The target is a cyanophycin synthetase family protein from unclassified Adlercreutzia, possibly a single domain of it.

Target sequence: MTRASGEHLPLRVIRVAVHPGRMICDVQVRKGVSRYASAEIMGAVLEKRPALRHHACINDVGPRFADVMMGTSIPHVLEHVIIDIQVQDALQSAFQSVSHPSAQARKHAPLFVGTTEWISEDAGTARVEFSFIDDIQAMKALRQALDLLNEILKS

Starting minibinder: MAAGRYILIERDPSSPDWRGRVRLRVLLGDFEIEIEITRRQLERWRRYLEAAGVPSVEAAREVVDR

Structure prediction before any mutation:
């Protein structure tokens, strides 16, 4: 029945190295799957993760992910989805746990950063790195991001 | 239905930072992923994997370095 584990998925994370505050992921885009986000793909992503529009992003066009998100690489979209999940979870947790705001409650949410680069664009291999506060929550964020993108890329 | 499993690999001569780190090769349905952590993180990650649907532990130990 199943031929090989995970090989049919459009986007796979093959390896994750967990370092203090940072995960380094080897990512594989399956042959035949678009390496870059079309307007249709990005629109579907934004329907689920609208805050991506406001992410900071170092790029050649402007200061935000929105400046390049149309046509950016799929691994780059993955990076930002992982970051968004972590940011939103952190904000939700901070809101839920504060019953009595104080001067210290005015401190900003944690900053999450990441980078993406092709190892081999032809082979579809990329390296996605991102920061985290809690390694288990970061792994959950990675899994959620993969599930979202694979659902979109299959349709 | 089928529970996942992982293989613990405690030494990898090809790893540039093999001391104090281990690899977990996780097999869960259609997913196979390799996770590299420190030995100190192992019990925490075992508990996470159990809760995430990898309740069975199959360990293969190649070499324990001193």
């Amino acid at each position: 029945m199943t031929r090989a584990s995970g090989e049919h998925l459009p986007l796979r994370v093959i390896r994750v190295a967990v370092h203090p505050g940072r995960m380094i992921c080897d990512v594989q885009v399956r042959k035949g799957v678009s390496r870059y986000a079309s307007a249709e793909i990005m629109g579907a992503v934004l329907e689920k993760r609208p805050a991506l529009r406001h992410h900071a992003c170092i790029n050649d066009v402007g200061p935000r992910f929105a400046d390049v998100m149309m046509g950016t690489s799929i691994p780059h979209v993955l990076e930002h989805v992982i970051i968004d999940i972590q940011v939103q979870d952190a904000l939700q947790s901070a809101f839920q746990s504060v019953s009595h705001p104080s001067a210290q409650a005015r401190k900003h949410a944690p900053l999450f950063v990441g980078t993406t680069e092709w190892i081999s664009e032809d082979a579809g291999t990329a390296r996605v790195e991102f920061s985290f506060i809690d390694d288990i929550q970061a792994m959950k964020a990675l899994r959620q991001a993969l599930d979202l993108l694979n659902e979109i890329l299959k349709s | 239905m089928a529970a996942g499993r992982y293989i613990l690999i405690e030494r990898d001569p090809s790893s540039p930072d093999w001391r104090g780190r281990v690899r977990l090769r996780v097999l869960l349905g259609d997913f196979e992923i390799e996770i590299e952590i420190t030995r100190r993180q192992l019990e925490r990650w075992r508990r996470y994997l159990e809760a995430a649907g990898v309740p069975s532990v199959e360990a293969a130990r190649e070499v324990v370095d001193r």

All structures and binding outcomes here are computed by a model, not measured.

## Round 1: positions 32 and 52

Problem: The binder changes from E to D at loop position 32 and from A to L at helix position 52. E32 only grazes target V13, and A52 grazes target R143. Would these substitutions disrupt predicted binding?

Solution: No, they enhance it, and the variant becomes the incumbent. D32 lightly touches target R12, V13 and I14. L52 packs against target R143, as does binder F31, while binder D30 meets target L9. More nonpolar cover for the arginine's long stem may help, though either substitution could be responsible.

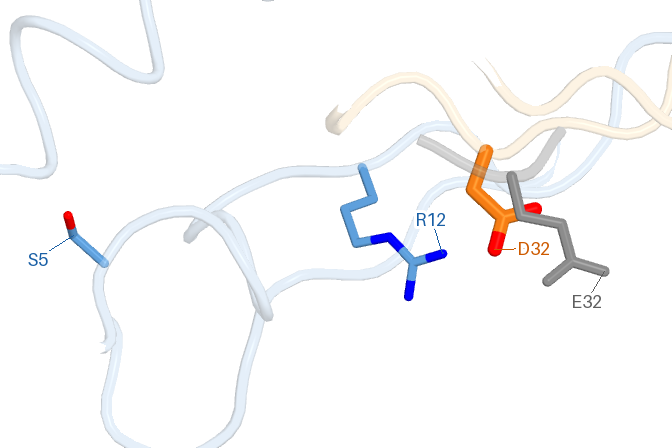
E to D at binder position 32 near target S5 and R12, with the old side chain gray, the new one orange and target residues blue. Only one of the repeated predictions is pictured each time, with dashes for its possible hydrogen bonds; a bond that most other predictions lack is treated as absent in the text.

## Round 2: positions 21 and 52

Problem: Binder R21, on a strand, hydrogen-bonds to the backbone of target V18, and L52 rests on target R143. Do R to Q at position 21 and L to A at position 52 help or harm predicted binding?

Solution: They harm it, so the incumbent stays. Neither new residue keeps a steady contact, and binder R23 sits near the like charge of target R15. Both shorter side chains probably fall short of their former partners.

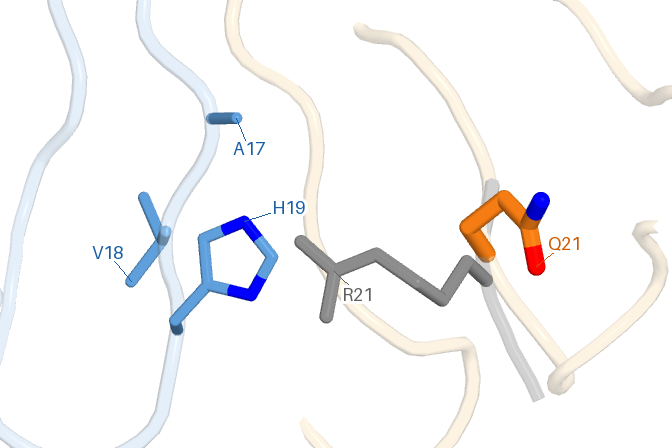
R to Q at binder position 21, with target A17, V18 and H19.

## Round 3: positions 31 and 52

Problem: Binder F31, in a loop, and L52 both lean on target R143. What is the predicted effect of F to Y at position 31 with L to Y at position 52?

Solution: Decline, and a large one. Y31 packs on target L9 and L146 and hydrogen-bonds to D147, but Y52 hardly reaches R143. Binder I33 loses target V16, and binder Y48 loses target M139. The tyrosines may gain polar bonds at the cost of a snug nonpolar fit.

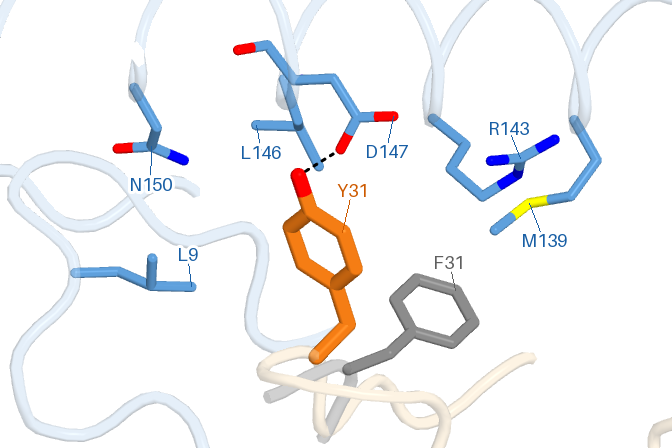
F to Y at binder position 31, with target L9, M139, R143, L146, D147 and N150.

## Round 4: positions 30 and 34

Problem: Binder D30 touches target L9. E34, on a strand, pairs backbone to backbone with target I14 and V16 and lies against R15. Would D to N at position 30 and E to Y at position 34 disrupt predicted binding?

Solution: Yes, severely. The model cannot place the binder with confidence, so there are no new contacts to interpret. Both substitutions remove a negative charge near an arginine-rich target strand, which may matter.

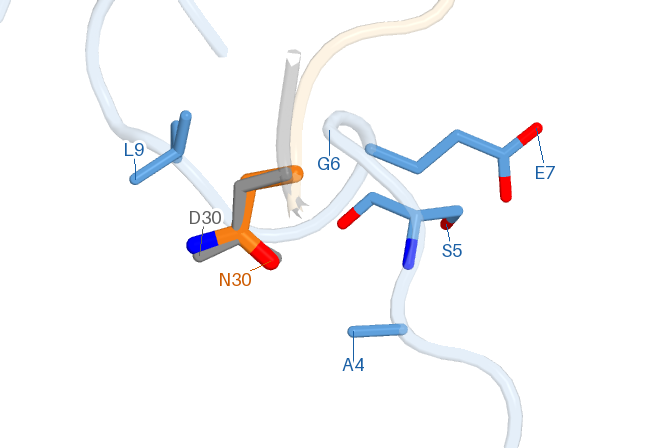
D to N at binder position 30, with target A4, S5, G6, E7 and L9.

## Round 5: positions 30 and 44

Problem: Binder D30 contacts target L9, while R44, on the helix, forms salt bridges with target D134 and D135 and packs on I136. Do D to P at position 30 and R to V at position 44 help or harm predicted binding?

Solution: They harm it greatly, and no reliable pose emerges. Valine cannot form salt bridges, and proline restricts the loop's backbone. Either could explain the loss.

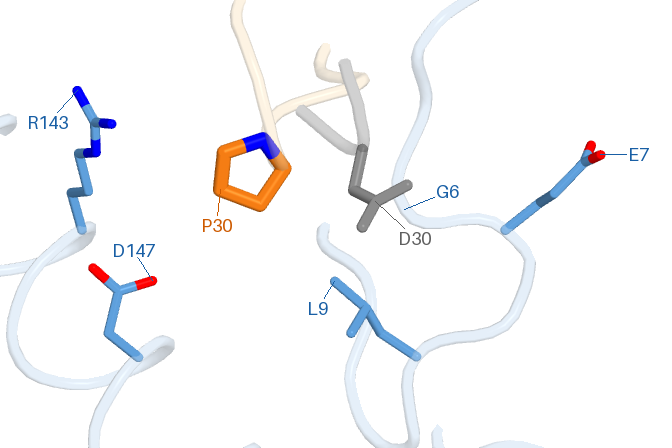
D to P at binder position 30, with target G6, E7, L9, R143 and D147.

## Round 6: positions 35 and 48

Problem: Binder I35, on the pairing strand, packs against target M139, and Y48, on the helix, covers target I136, M139 and K140. What verdict sums up the prediction for I to V at position 35 with Y to S at position 48?

Solution: Decline, a steep one, with the binder's placement left uncertain. Both side chains shrink, which probably strips cover from the nonpolar patch around target M139.

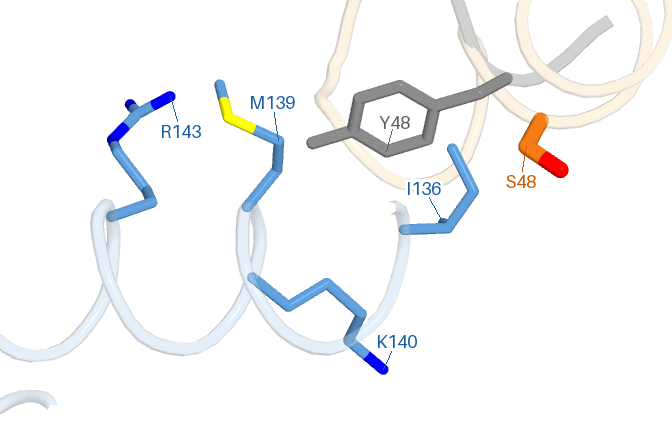
Y to S at binder position 48, with target I136, M139, K140 and R143.

## Round 7: positions 33 and 56

Problem: Binder I33, just before the pairing strand, packs on target V13 and V16. S56, in another loop, has no steady target contact. Would I to P at position 33 and S to L at position 56 disrupt predicted binding?

Solution: No, they enhance it greatly, and this variant is the new incumbent. P33 keeps only target V13, and L56 makes no steady contact. Binder F31, however, adds target M139 and L146 to its contact with R143. The gain comes despite binder E36 losing target A17 and binder R25 approaching the like charge of target R12. Proline may hold the loop in a shape that seats F31 well, although a contribution from L56 cannot be excluded.

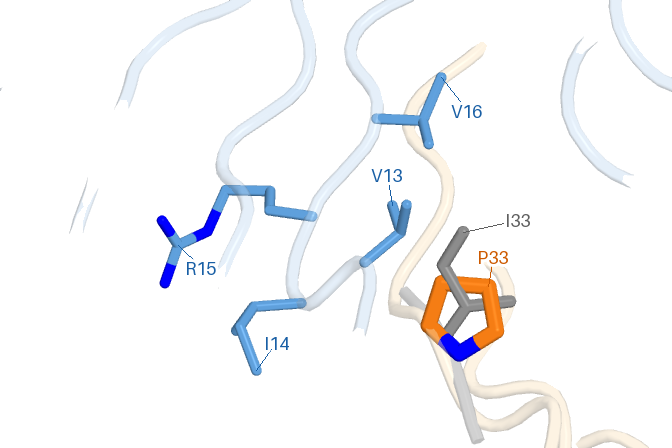
I to P at binder position 33, with target V13, I14, R15 and V16.

## Round 8: positions 11 and 16

Problem: Binder loop residues R11 and P16 have no lasting contact with the target. Do R to L at position 11 and P to T at position 16 help or harm predicted binding?

Solution: They harm it badly. Neither new residue engages the target, and binder R25 moves away from target R12. These contacts do not explain the loss, which might instead involve the binder's own fold.

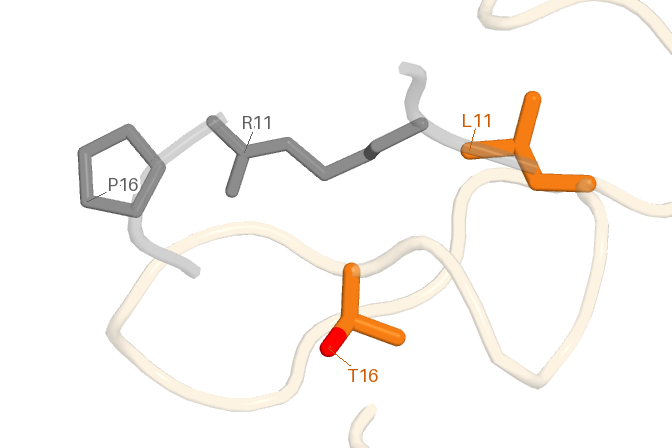
R to L at binder position 11 and P to T at position 16, with the old binder laid onto the new pose and no target residue near enough to draw.

## Round 9: positions 16 and 32

Problem: Binder P16 makes no steady contact, but in the incumbent D32 packs on target S5, hydrogen-bonds to the G6 backbone and forms a salt bridge with R12. What is predicted for P to T at position 16 with D to A at position 32?

Solution: Decline. T16 stays off the target, and A32 merely brushes target V13 and I14. Binder F31 gains target V13, but binder D30 loses target H8. Removing the carboxylate plausibly loosens the hold on the target's N-terminal loop, though T16 may share the blame.

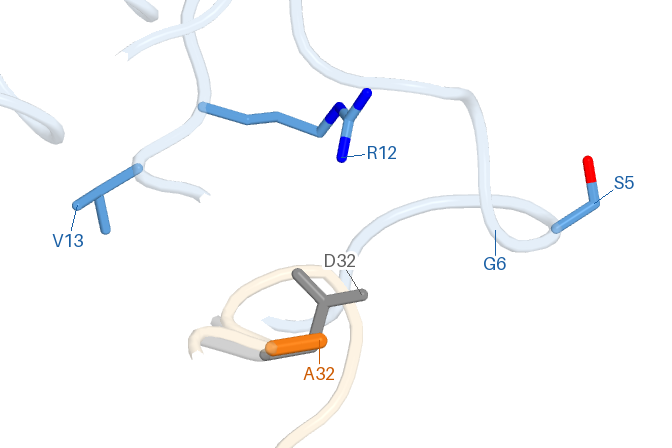
D to A at binder position 32, with target S5, G6, R12 and V13.

## Round 10: positions 16 and 23

Problem: Neither P16 nor strand residue R23 of the binder steadily touches the target. Would P to T at position 16 and R to I at position 23 disrupt predicted binding?

Solution: Yes, it weakens. The new residues also stay clear of the target. Binder L52 packs more closely on target R143, while binder D30 again loses target H8. All three variants with T16 fall behind, which casts suspicion on it, but it is never tested alone.

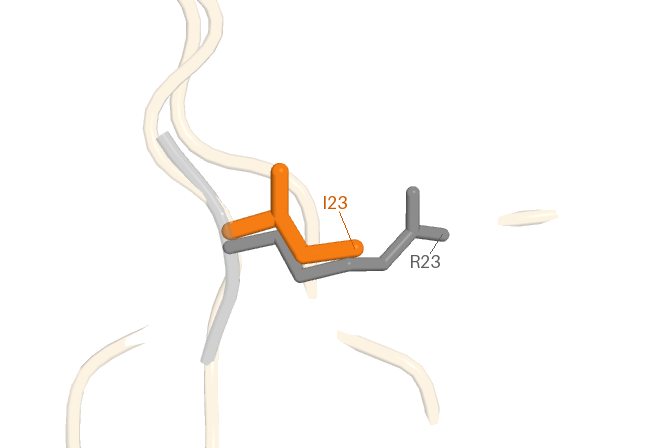
R to I at binder position 23, with no target residue near enough to draw.

## Round 11: positions 30 and 32

Problem: Binder D30 hydrogen-bonds to target H8 and packs on H8 and L9, while D32 engages target S5, G6 and R12. Do D to V at position 30 and D to W at position 32 help or harm predicted binding?

Solution: They harm it heavily, leaving no trustworthy pose. Two small acidic side chains become hydrophobic, one of them very bulky, which likely suits this polar part of the target poorly.

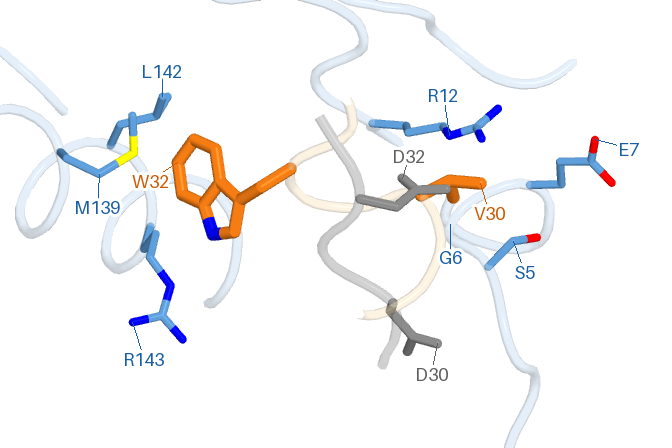
D to V at binder position 30 and D to W at position 32, laid onto the incumbent's pose, with target S5, G6, E7, R12, M139, L142 and R143.

## Round 12: positions 28 and 33

Problem: In the binder's loop, L28 skims target R143 and P33 rests on target V13. What verdict describes the predicted effect of L to F at position 28 with P to F at position 33?

Solution: Decline, by a wide margin. F28 has no steady contact. F33 reaches target V13, I14 and M139, while binder F31 loses M139 and R143. The new ring at 33 may displace F31, so more contacts at one position need not improve the whole interface.

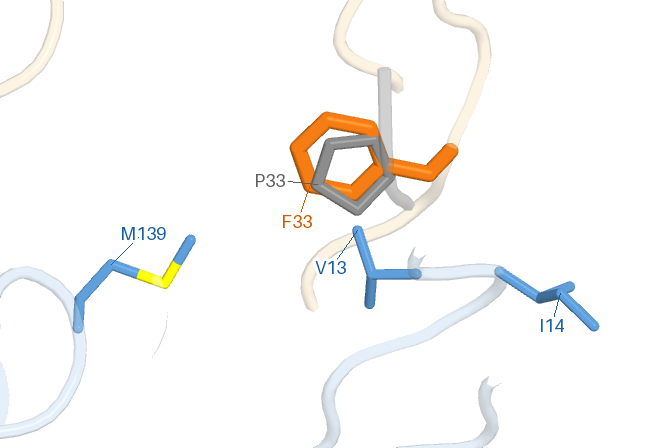
P to F at binder position 33, with target V13, I14 and M139.

## Round 13: positions 34 and 59

Problem: Binder E34 makes backbone hydrogen bonds with target I14 and V16, and A59, on another strand, has no steady target contact. Would E to D at position 34 and A to V at position 59 disrupt predicted binding?

Solution: Yes, sharply, and the pose becomes uncertain. Keeping the charge at 34 is not enough in this pair. Aspartate is shorter and generally less suited to strands, though V59 could also disturb the binder's fold.

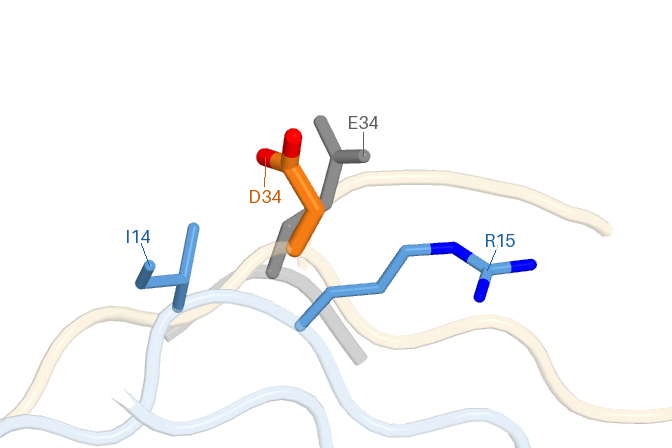
E to D at binder position 34, with target I14 and R15.

## Round 14: positions 31 and 33

Problem: Binder F31 sits against target M139, R143 and L146, and P33 against target V13. Do F to V at position 31 and P to S at position 33 help or harm predicted binding?

Solution: They do serious harm, and the model finds no dependable placement. Valine is probably too small to span the phenylalanine's site, and serine may let the loop flex.

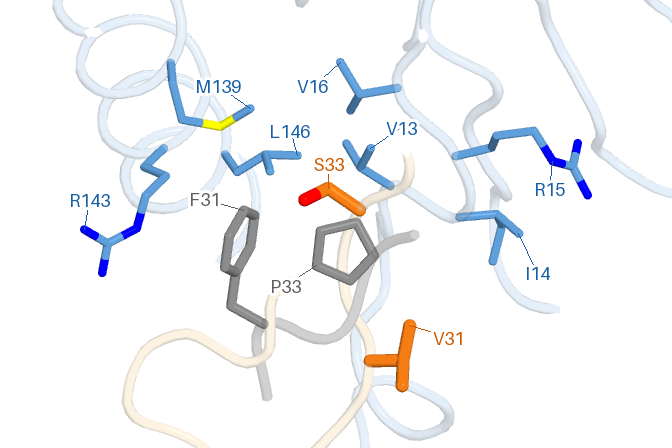
F to V at binder position 31 and P to S at position 33, laid onto the incumbent's pose, with target V13, I14, R15, V16, M139, R143 and L146.

## Round 15: positions 31 and 52

Problem: Binder F31 packs on target M139, R143 and L146, while L52 now only grazes R143. What is predicted for F to S at position 31 with L to R at position 52?

Solution: Decline, a large one, with no convincing pose. Serine gives up the ring's nonpolar surface, and arginine could bring a repelling charge close to target R143.

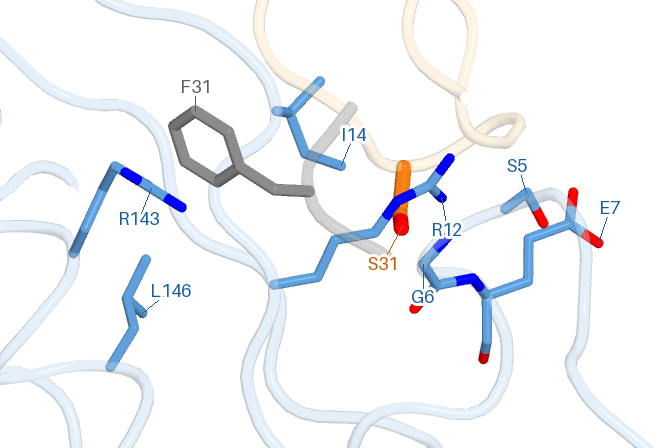
F to S at binder position 31, laid onto the incumbent's pose, with target S5, G6, E7, R12, I14, R143 and L146.

## Round 16: positions 35 and 36

Problem: Binder I35 packs on target V16 and M139, and E36 pairs through its backbone with target V16 and V18. Would I to L at position 35 and E to A at position 36 disrupt predicted binding?

Solution: Yes, markedly. A36 preserves the backbone bonds and touches target A17, and binder R21 gains a hydrogen bond to target H19. But L35 loses target M139, and binder W45 loses target V18. Isoleucine's shape may matter for this packing, and the lost charge near target R15 may also count.

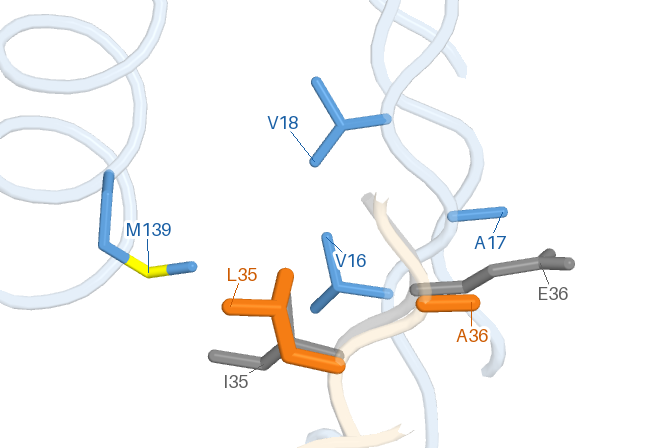
I to L at binder position 35 and E to A at position 36, with target V16, A17, V18 and M139.

## What the target wants

The best design comes from round 7 and carries D32, P33, L52 and L56. Its modelled interface is confident, and its predicted binding is far better than the start's.

Final sequence: MAAGRYILIERDPSSPDWRGRVRLRVLLGDFDPEIEITRRQLERWRRYLEALGVPLVEAAREVVDR

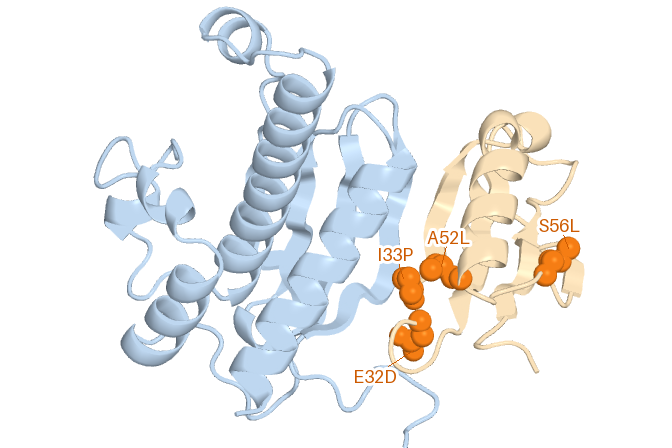
The final complex, with the target pale blue, the binder pale orange and side chains that differ from the start as orange spheres.

Substitutions come in pairs throughout, so preferences at single positions are inferences. The predictions favor a binder strand that pairs with target I14, V16 and V18 through E34 and E36, with R21 also bonding to the V18 backbone. Beside it they favor close nonpolar packing around target M139, supplied by binder F31, I35, W45 and Y48. Binder I37 and W45 cover target V18, and leucine at 52 suits the edge by target R143.

At the polar margins, the predictions favor aspartates at binder positions 30 and 32, facing target H8 and R12, and R44 and Q41 facing the acidic patch at target D134 and D135. Proline at 33 appears to support the loop's fit.

They disfavor shrinking the nonpolar anchors, replacing F31 even with tyrosine, removing the charged partners, or crowding position 33 with an aromatic ring. Binder residues off the interface, such as R11 and P16, should not be assumed free to change.